Substitutions in an antibody Fv designed against a RelE/ParE family toxin

The target is a type II toxin-antitoxin system RelE/ParE family toxin from an unclassified Flavobacterium.

Target sequence: MRYKSFIENLAKEDLREAVKWYDLQQIGLGKKFLATVKKTINQLKSYPDIAQIRYYEVHTAVMEVYPYLIHYYVDPAIKTIIIIGILHTSRDTSIWDKRK

Starting Fv, with VH and VL each numbered sequentially: VH: EVKLHQSGAELVNPGASVKISCKAPGYALRRQTIEWVKQRPGHGLEWIGEILALYGKTNYNEKFKDKATFTADTSSNTAYMQLSSLTSDDSAVYYCAKTPGVYWGQGTTVTVSS VL: DIELTQSPSSMYASLGERVTITCKASQDIDDELNWFQQKPGKSPKTLIYHADSLLDGVPSRFSGSGSGQDYSLIISSLEFEDMGIYYCLQLHKVPLTFGGGTKLELK

Here is the predicted structure of the unmutated complex.
């Protein structure tokens, strides 16, 4: 069953920051990054539970090529994946370490 | 399925502060973004801002950035909005809602005495 | 800021009538639009999220349609309990913004 996706505004900010950073490295690289985000999200819409659950039922999906994770949870009541973060893998660990 | 429960009505003096709570069941607050909304007759509905406690992130409507402060206590699954330097313009019903705007709290009426 | 223009601002309709309420955004909002109902003295109740997704517990007579800048809420056969004020809400870009509302009254 194919789900809808919703990118929260704070995750849209993550995306804008990453796209800007990649464009500063090479013109057009931000667009390639964005295309990979869209590809990953599109795959998750068909397989919402495929990515590993890390914390509080939050899944992390690995992006191809780029060292970023898409953090999301699944809301079956509204058949939607909710993207709450698009974060560089180096920042991922600090988020989980606050659980105690 | 997430139900949001807000604190009760407040009658407060001008210049004071008030803190409104919004409780979510289970661990839902730890992964979900809470929106705060103001409703007054004649001014419609206004978005104050949002908080995602899991990542320590907030986003404020510029109109309210000097008025509202969001915090959260994930151990009690409660989000808070503090309103400071209250005036009669702050008299309203305040709602919390879960992103993507699916479930609403019951509302908290704040009345600033003149 | 994204402006949402609802039409009509108020209307009367008969039981069993098909009701259509529209919401026009000032720019493309990529289907990130919700519809909610509010009765006097009550909190909002979301009916439709993401343009066309009906929430659990909302009667199937409610539906949403549209894309881009133009969205509609449809009640296929009006019932007495459907009286109230209907609002659209865009979640595409901050600040989140609301339509002006449509008051639906029984004829």
């Amino acid at each position: 069953m194919r789900y809808k996706s919703f990118i929260e505004n704070l995750a849209k900010e993550d995306l804008r920051e990453a796209v800007k950073w990649y464009d500063l490295q090479q013109i057009g690289l931000g667009k390639k990054f964005l295309a990979t985000v869209k590809k990953t999200i599109n795959q998750l819409k068909s397989y919402p539970d495929i990515a590993q659950i890390r914390y509080y039922e939050v899944h992390t999906a690995v992006m191809e090529v780029y060292p970023y994770l898409i953090h999301y949870y699944v809301d079956p009541a509204i058949k939607t994946i909710i993207i709450i973060g698009i974060l560089h893998t180096s920042r991922d660990t600090s988020i989980w370490d606050k659980r105690k | 399925e997430v139900k949001l429960h807000q604190s009760g009505a407040e009658l407060v003096n001008p210049g004071a502060s008030v803190k409104i709570s919004c409780k979510a069941p289970g661990y839902a607050l730890r992964r979900q973004t809470i929106e705060w909304v103001k409703q007054r007759p004649g001014h419609g509905l206004e978005w104050i801002g949002e908080i995602l406690a899991l990542y320590g992130k907030t986003n404020y409507n510029e109109k309210f950035k000097d008025k509202a402060t969001f915090t959260a206590d994930t151990s009690s699954n409660t989000a808070y909005m503090q309103l400071s330097s209250l005036t009669s313009d702050d008299s309203a019903v305040y709602y919390c809602a879960k992103t993507p705007g699916v479930y609403w709290g019951q509302g908290t009426t704040v009345t600033v005495s003149s | 800021d994204i402006e949402l223009t609802q039409s009509p601002s108020s209307m009367y309709a008969s039981l069993g009538e098909r009701v259509t309420i529209t919401c026009k955004a000032s720019q493309d909002i990529d289907d990130e639009l919700n519809w909610f109902q509010q009765k006097p003295g009550k909190s909002p109740k979301t009916l439709i999220y993401h343009a066309d997704s009906l929430l659990d517990g909302v009667p199937s007579r409610f539906s949403g349609s549209g894309s881009g800048q133009d969205y509609s809420l449809i009640i296929s056969s009006l019932e007495f309990e459907d009286m109230g004020i209907y609002y659209c809400l865009q979640l595409h870009k901050v600040p989140l913004t609301f339509g002006g509302g449509t008051k639906l009254e029984l004829k």

All structures and outcomes here are computed predictions that have not been tested by experiment.

The first variant is VH Y55L, in CDR-H2, with the starting Fv as the template. The tyrosine hydrogen-bonds to target H71 and packs against H71, I84, L87 and I95. In terms of predicted binding, Y55L is neither a gain nor a loss. Leucine only grazes target I84, G85 and I95, but VH L52 now reaches target L10, and VH L54 reaches the target's own Y55. These neighbors may make up for the missing ring. The template keeps its tyrosine.

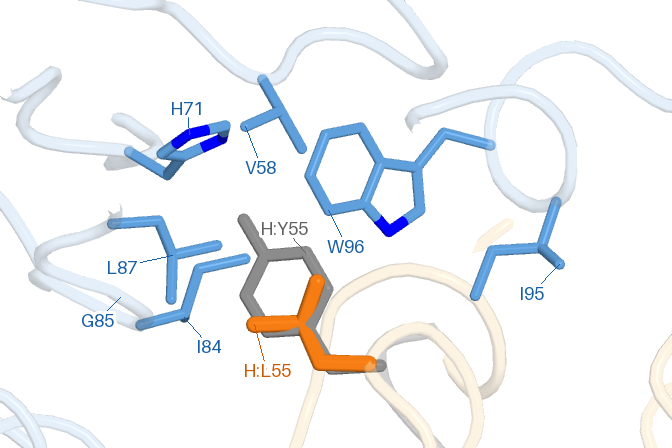
VH Y55L near target H71, I84, L87 and I95, with the old side chain in gray, the new one in orange and target residues in blue. These views use one predicted model apiece and draw its polar contacts as dashes; some don't hold up in repeat predictions, and the text doesn't count them.

VL V94S changes a CDR-L3 valine that rests against N9, in a target helix. In the model, the substitution makes the Fv no more or less sticky, and it is set aside. Serine hardly reaches N9, and VL H50 loses a backbone hydrogen bond to target K4. A small nonpolar group lying against a polar asparagine probably contributes little.

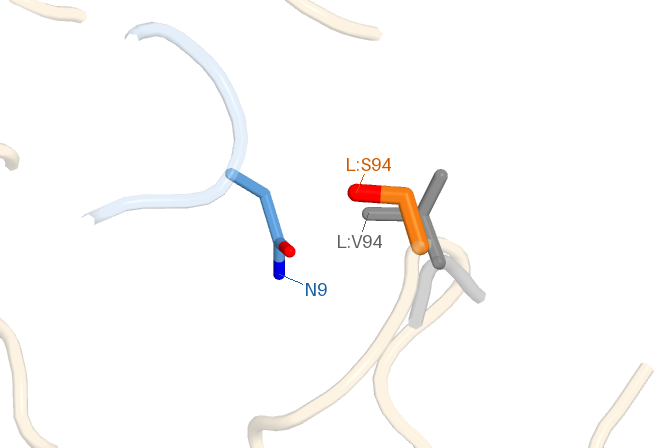
VL V94S beside target N9.

VL Y49I falls in the framework. The tyrosine packs against target I78 and hydrogen-bonds to its backbone and to T80. When you put isoleucine here, predicted affinity holds. The I78 packing survives, while the hydrogen bonds go, as does the one between VL H50 and target K4. However, H50 now bonds to target T80, and the VH L54 backbone to target R99, so the polar contacts seem replaceable. The template is unchanged.

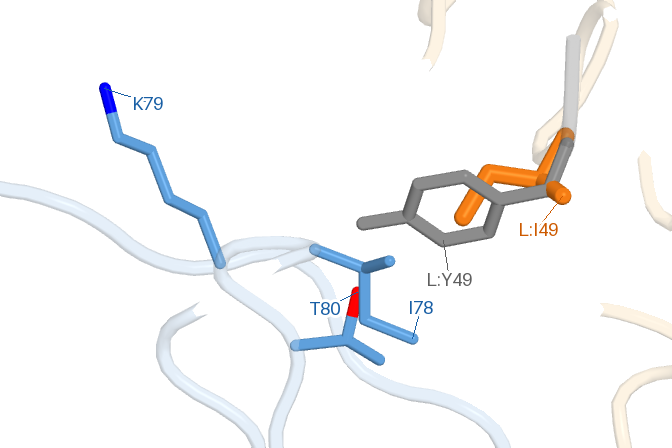
VL Y49I with target I78, K79 and T80.

VH T99L replaces a CDR-H3 threonine that lies against target F6 and E8. When it is introduced into the template, computed binding holds steady. Leucine, though larger, only brushes E8. VH P100 also slips off target I78, and hydrogen bonds from VL to target T80 and K4 disappear. The contacts do not explain why these losses are tolerated, and threonine stays.

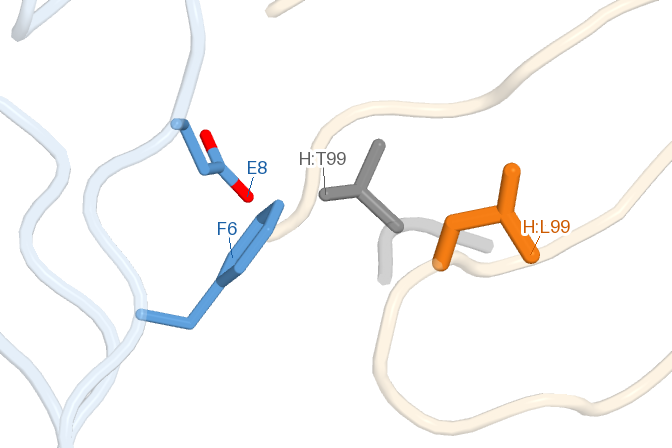
VH T99L with target F6 and E8.

VH R31M alters a CDR-H1 arginine that forms a salt bridge with target E57 and leans on Y73. The prediction is that R31M leaves complex formation unaffected. Methionine lies along target E57, V58 and Y73, and VH L52 picks up target L10. A long, flexible side chain can mimic the nonpolar stem of arginine, and the added packing may offset the lost charge pair. R31 is retained.

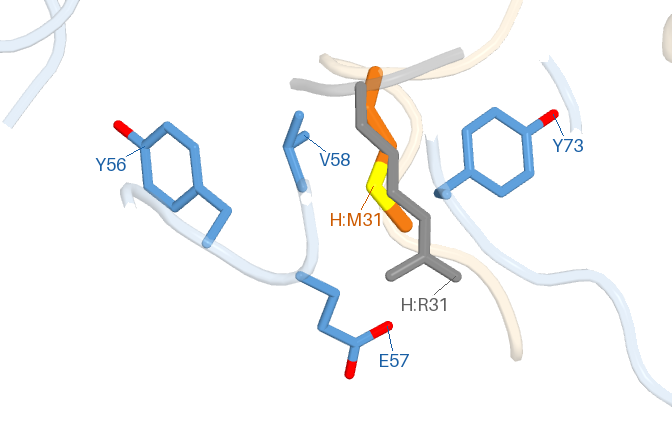
VH R31M among target Y56, E57, V58 and Y73.

VL D52T, in CDR-L2, replaces an aspartate that is salt-bridged to target K4. Engineered into the template, it is predicted to preserve binding. Threonine is almost out of reach of K4, which also loses its hydrogen bonds to VL H50 and S53. Meanwhile VH L52, A53 and L54 gain contacts with target L10, R99 and Y55, respectively. Either these compensate or the bonds to K4 are worth little, as is common where water competes for polar groups. D52T is not kept.

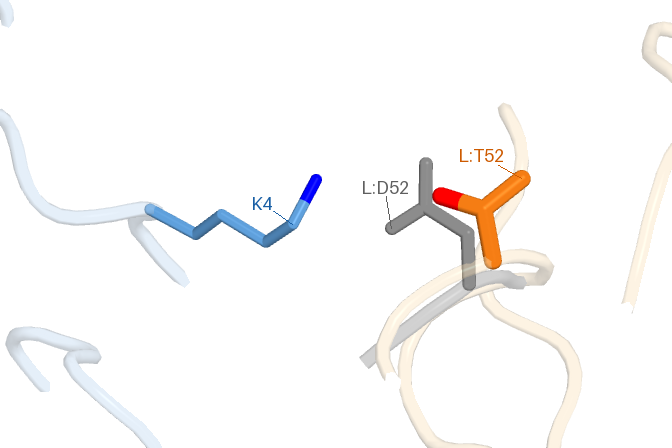
VL D52T beside target K4.

VH N59Q lengthens a CDR-H2 side chain that only skims target L10 and E13. For predicted binding, it is on a par with the template. Glutamine's extra methylene lets it settle against L10, while VL Y49 loses its hydrogen bond to target T80. The gain may be too small to matter, and asparagine remains.

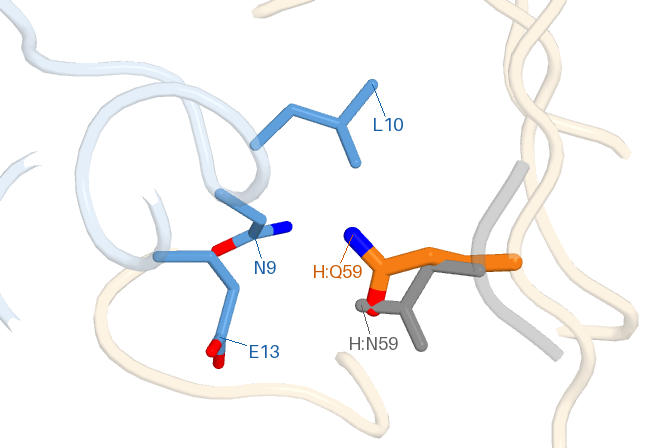
VH N59Q near target N9, L10 and E13.

VH R30A shortens a CDR-H1 arginine that packs against Y56, in a target loop. In the model, this renders the Fv stickier toward the target. Alanine still touches Y56. VH L52 gains target L10 and the VL L91 backbone bonds to target N9, although VL H50 loses its bond to target K4. The arginine had no charged partner, so trimming it plausibly keeps the useful contact while letting the Fv seat better. This variant becomes the template.

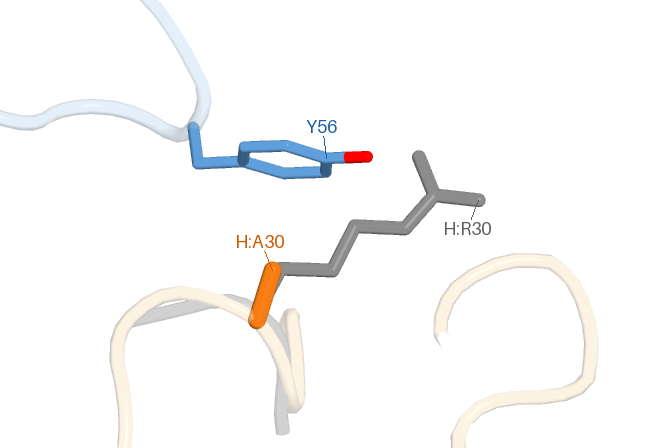
VH R30A beside target Y56.

VH V102I enlarges a CDR-H3 valine that sits against target I78. With isoleucine in place, affinity is expected to stay level. The new residue meets the same partner, and VH L54 loses a contact with target W96. Valine apparently covers this hydrophobic spot well enough, so it stays.

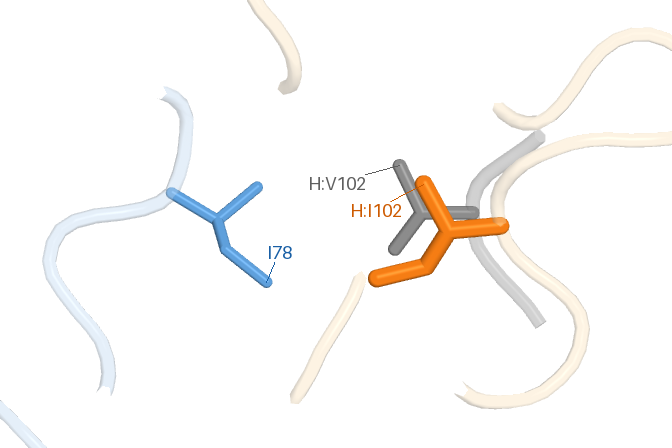
VH V102I beside target I78.

VH R31L returns to position 31. In the current template, the arginine hydrogen-bonds to the backbone of target Y56, pairs with E57 and packs against V58 and Y73. On introducing leucine, predicted binding declines sharply. Leucine touches Y56 and V58 but gives up E57, Y73 and the hydrogen bond. Farther away, VH Y55 stops packing on target H71, and VH N59 loses a hydrogen bond to target E13. Methionine was tolerated without a salt bridge, albeit in the earlier template, so charge alone is an unlikely explanation. The branched leucine may shift how VH sits, and it is discarded.

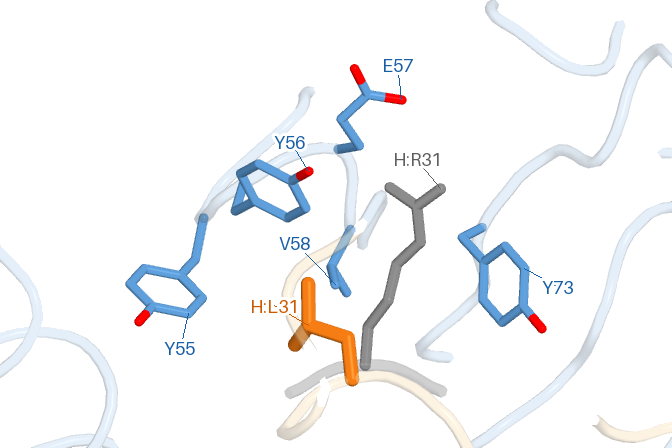
VH R31L among target Y55, Y56, E57, V58 and Y73.

VL H50Q swaps a CDR-L2 histidine that rests against target K4. It likely has no net effect on complex formation in the model. Glutamine packs against target K4 and F6 and restores the backbone hydrogen bond to K4, while VH Y27 gains target Y56. That bond has come and gone without tracking the outcome, which suggests it matters little. The template keeps H50.

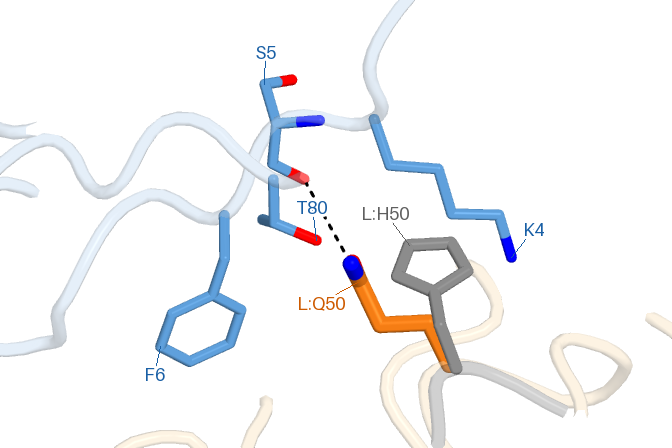
VL H50Q with target K4, S5, F6 and T80.

VH T33V, in CDR-H1, exchanges a hydroxyl for a methyl group on a threonine that hydrogen-bonds to target E8. Built into the template, it is predicted to tighten binding. Valine packs against E8, while VH E50 gains target L10 and VH L52 gains target I84. VH E35 also ends up near E8, a pairing of like charges that would normally be unfavorable. The likely inference is that closer packing outweighs both this repulsion and the lost hydrogen bond. T33V joins R30A in the template.

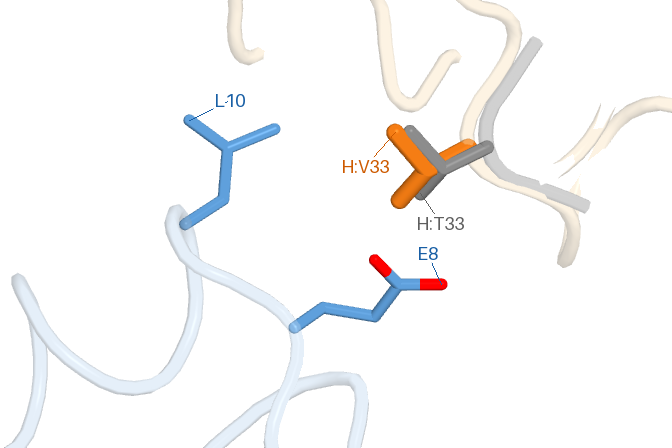
VH T33V with target E8 and L10.

VH R31P puts proline in place of the arginine, which now bonds to the backbone of target Y56 and packs against Y56, V58 and Y73, without the E57 salt bridge. In terms of computed binding, R31P is neither a step forward nor a step back. Proline touches Y56 and V58, and neighboring VH Q32 takes over Y73 with packing and a hydrogen bond. Leucine made the same direct contacts as proline yet fared far worse, so those contacts cannot explain the difference. The help from Q32 or the changed template might. R31 is retained.

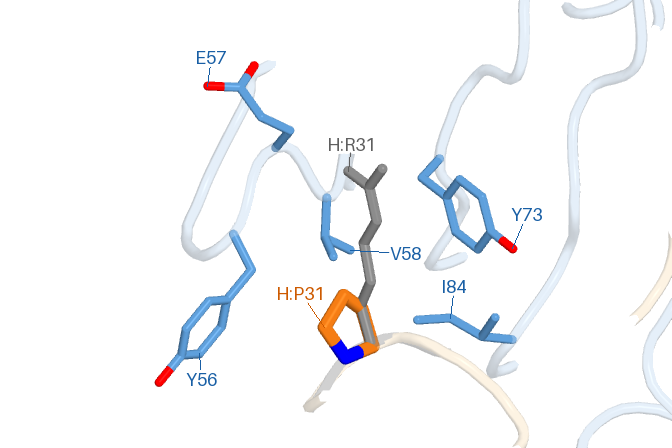
VH R31P among target Y56, E57, V58, Y73 and I84.

VL K93S shortens a CDR-L3 lysine that makes only glancing contact with target N9. The modelled Fv is about as sticky as before. Serine is just as marginal, and nothing shifts elsewhere, so this position probably lies outside the working interface. The template is unchanged.

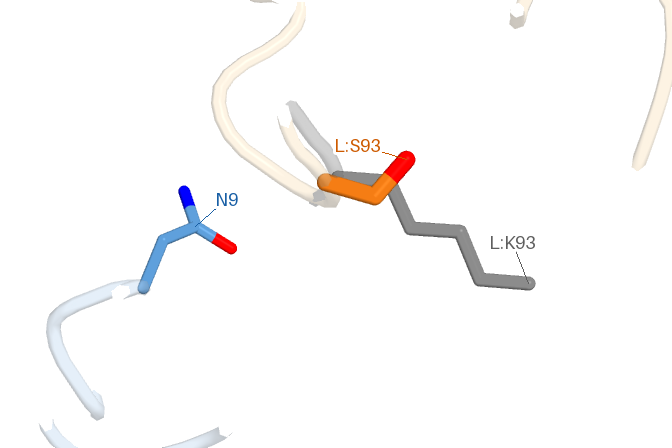
VL K93S near target N9.

VH G101M adds a side chain to a CDR-H3 glycine that has no persistent contact with the target. When you put methionine here, predicted affinity falls. Methionine finds no steady partner either. VH E50 leaves target L10 and comes near the like-charged E8, VH L54 leaves target I95, and VL E32 comes off target F6. Glycine may permit a loop shape or a close fit within the Fv that a bulky residue disturbs. G101 stays.

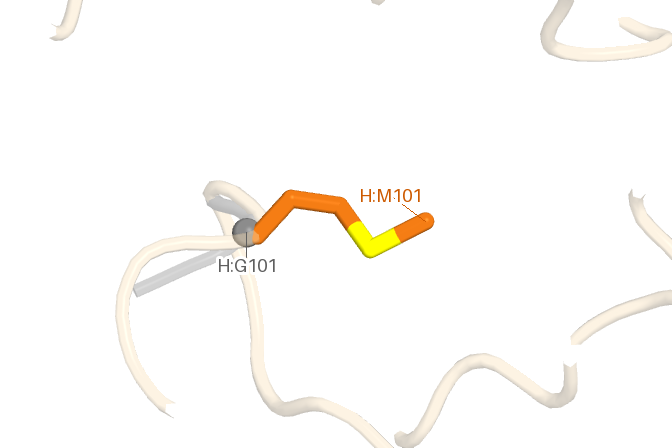
VH G101M, with no target residue close enough to be drawn.

VH Y55F removes the hydroxyl from the CDR-H2 tyrosine, which still hydrogen-bonds to target H71 and packs against H71, I84, L87 and I95. With this substitution in the template, predicted binding remains about the same. Phenylalanine keeps all the packing but not the hydrogen bond, and VH Q32 forms a new one with target Y73. Together with Y55L, this suggests that a hydrophobic side chain is sufficient here. The template keeps tyrosine.

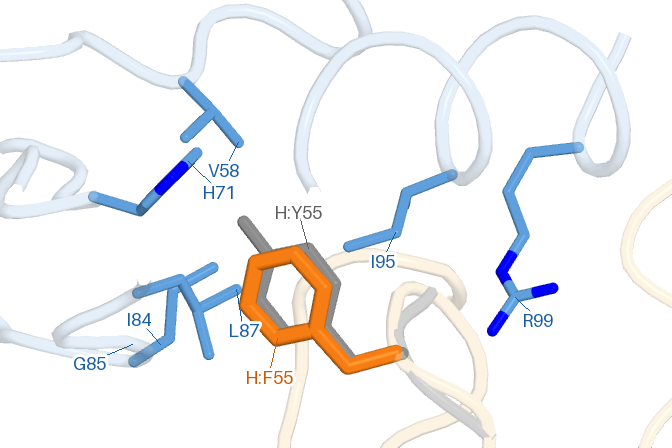
VH Y55F among target H71, I84, L87 and I95.

VH Q32H changes a CDR-H1 glutamine that scarcely touches target Y73. The substitution is predicted to neither favor nor disfavor complex formation. Histidine packs against Y73 and hydrogen-bonds to it, but VH L54 loses target I95. The local gain and the distant loss may cancel, and Q32H is not carried forward.

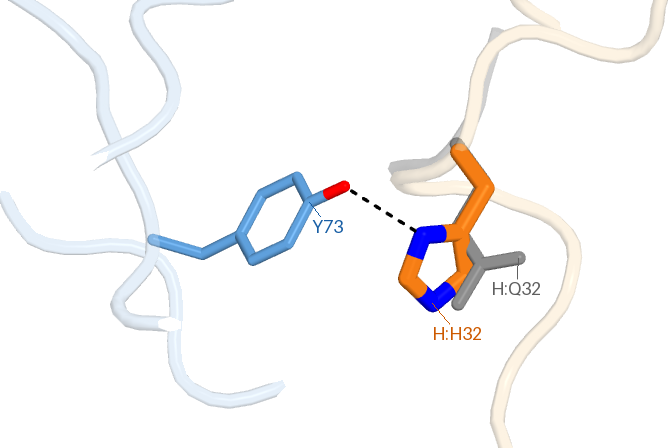
VH Q32H beside target Y73.

The best design overall is VH R30A/T33V, with VL unchanged. It is predicted to bind far better than the starting Fv, and its interface is modelled with confidence.

Final Fv: VH: EVKLHQSGAELVNPGASVKISCKAPGYALARQVIEWVKQRPGHGLEWIGEILALYGKTNYNEKFKDKATFTADTSSNTAYMQLSSLTSDDSAVYYCAKTPGVYWGQGTTVTVSS VL: DIELTQSPSSMYASLGERVTITCKASQDIDDELNWFQQKPGKSPKTLIYHADSLLDGVPSRFSGSGSGQDYSLIISSLEFEDMGIYYCLQLHKVPLTFGGGTKLELK

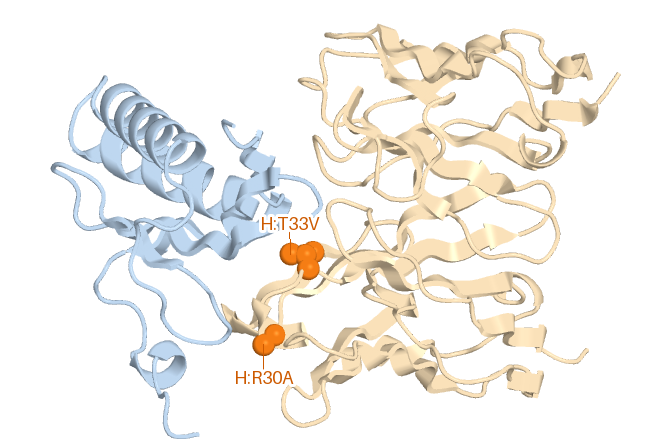
The whole final complex, with the target in pale blue, the Fv in pale orange and the side chains that differ from the start as orange spheres.

Against this target, the predictions favor close nonpolar packing over additional polar bonds. The gains come from CDR-H1, with a small residue at VH 30 against target Y56 and valine at VH 33 against target E8. In the final model, VH L52, L54 and Y55 cover the largely hydrophobic surface of target Y56, I84, L87 and I95, and position 55 accepts tyrosine, phenylalanine or leucine. VH P100 and V102, with VL Y49 and L91, cover target F6, I78 and I82, where nonpolar side chains suit and extra bulk at VH 102 adds nothing.

Salt bridges from VH K57 to target D14 and from VL E32 to target K12 persist, though their worth is untested. The one from VL D52 to target K4 appears dispensable, as do the original side chains at VL 93 and 94. The predictions argue against leucine at VH 31, although methionine and proline are each tolerated in the templates tried. They also argue against replacing VH G101 with a bulky residue such as methionine, even though that position makes no steady contact with the target.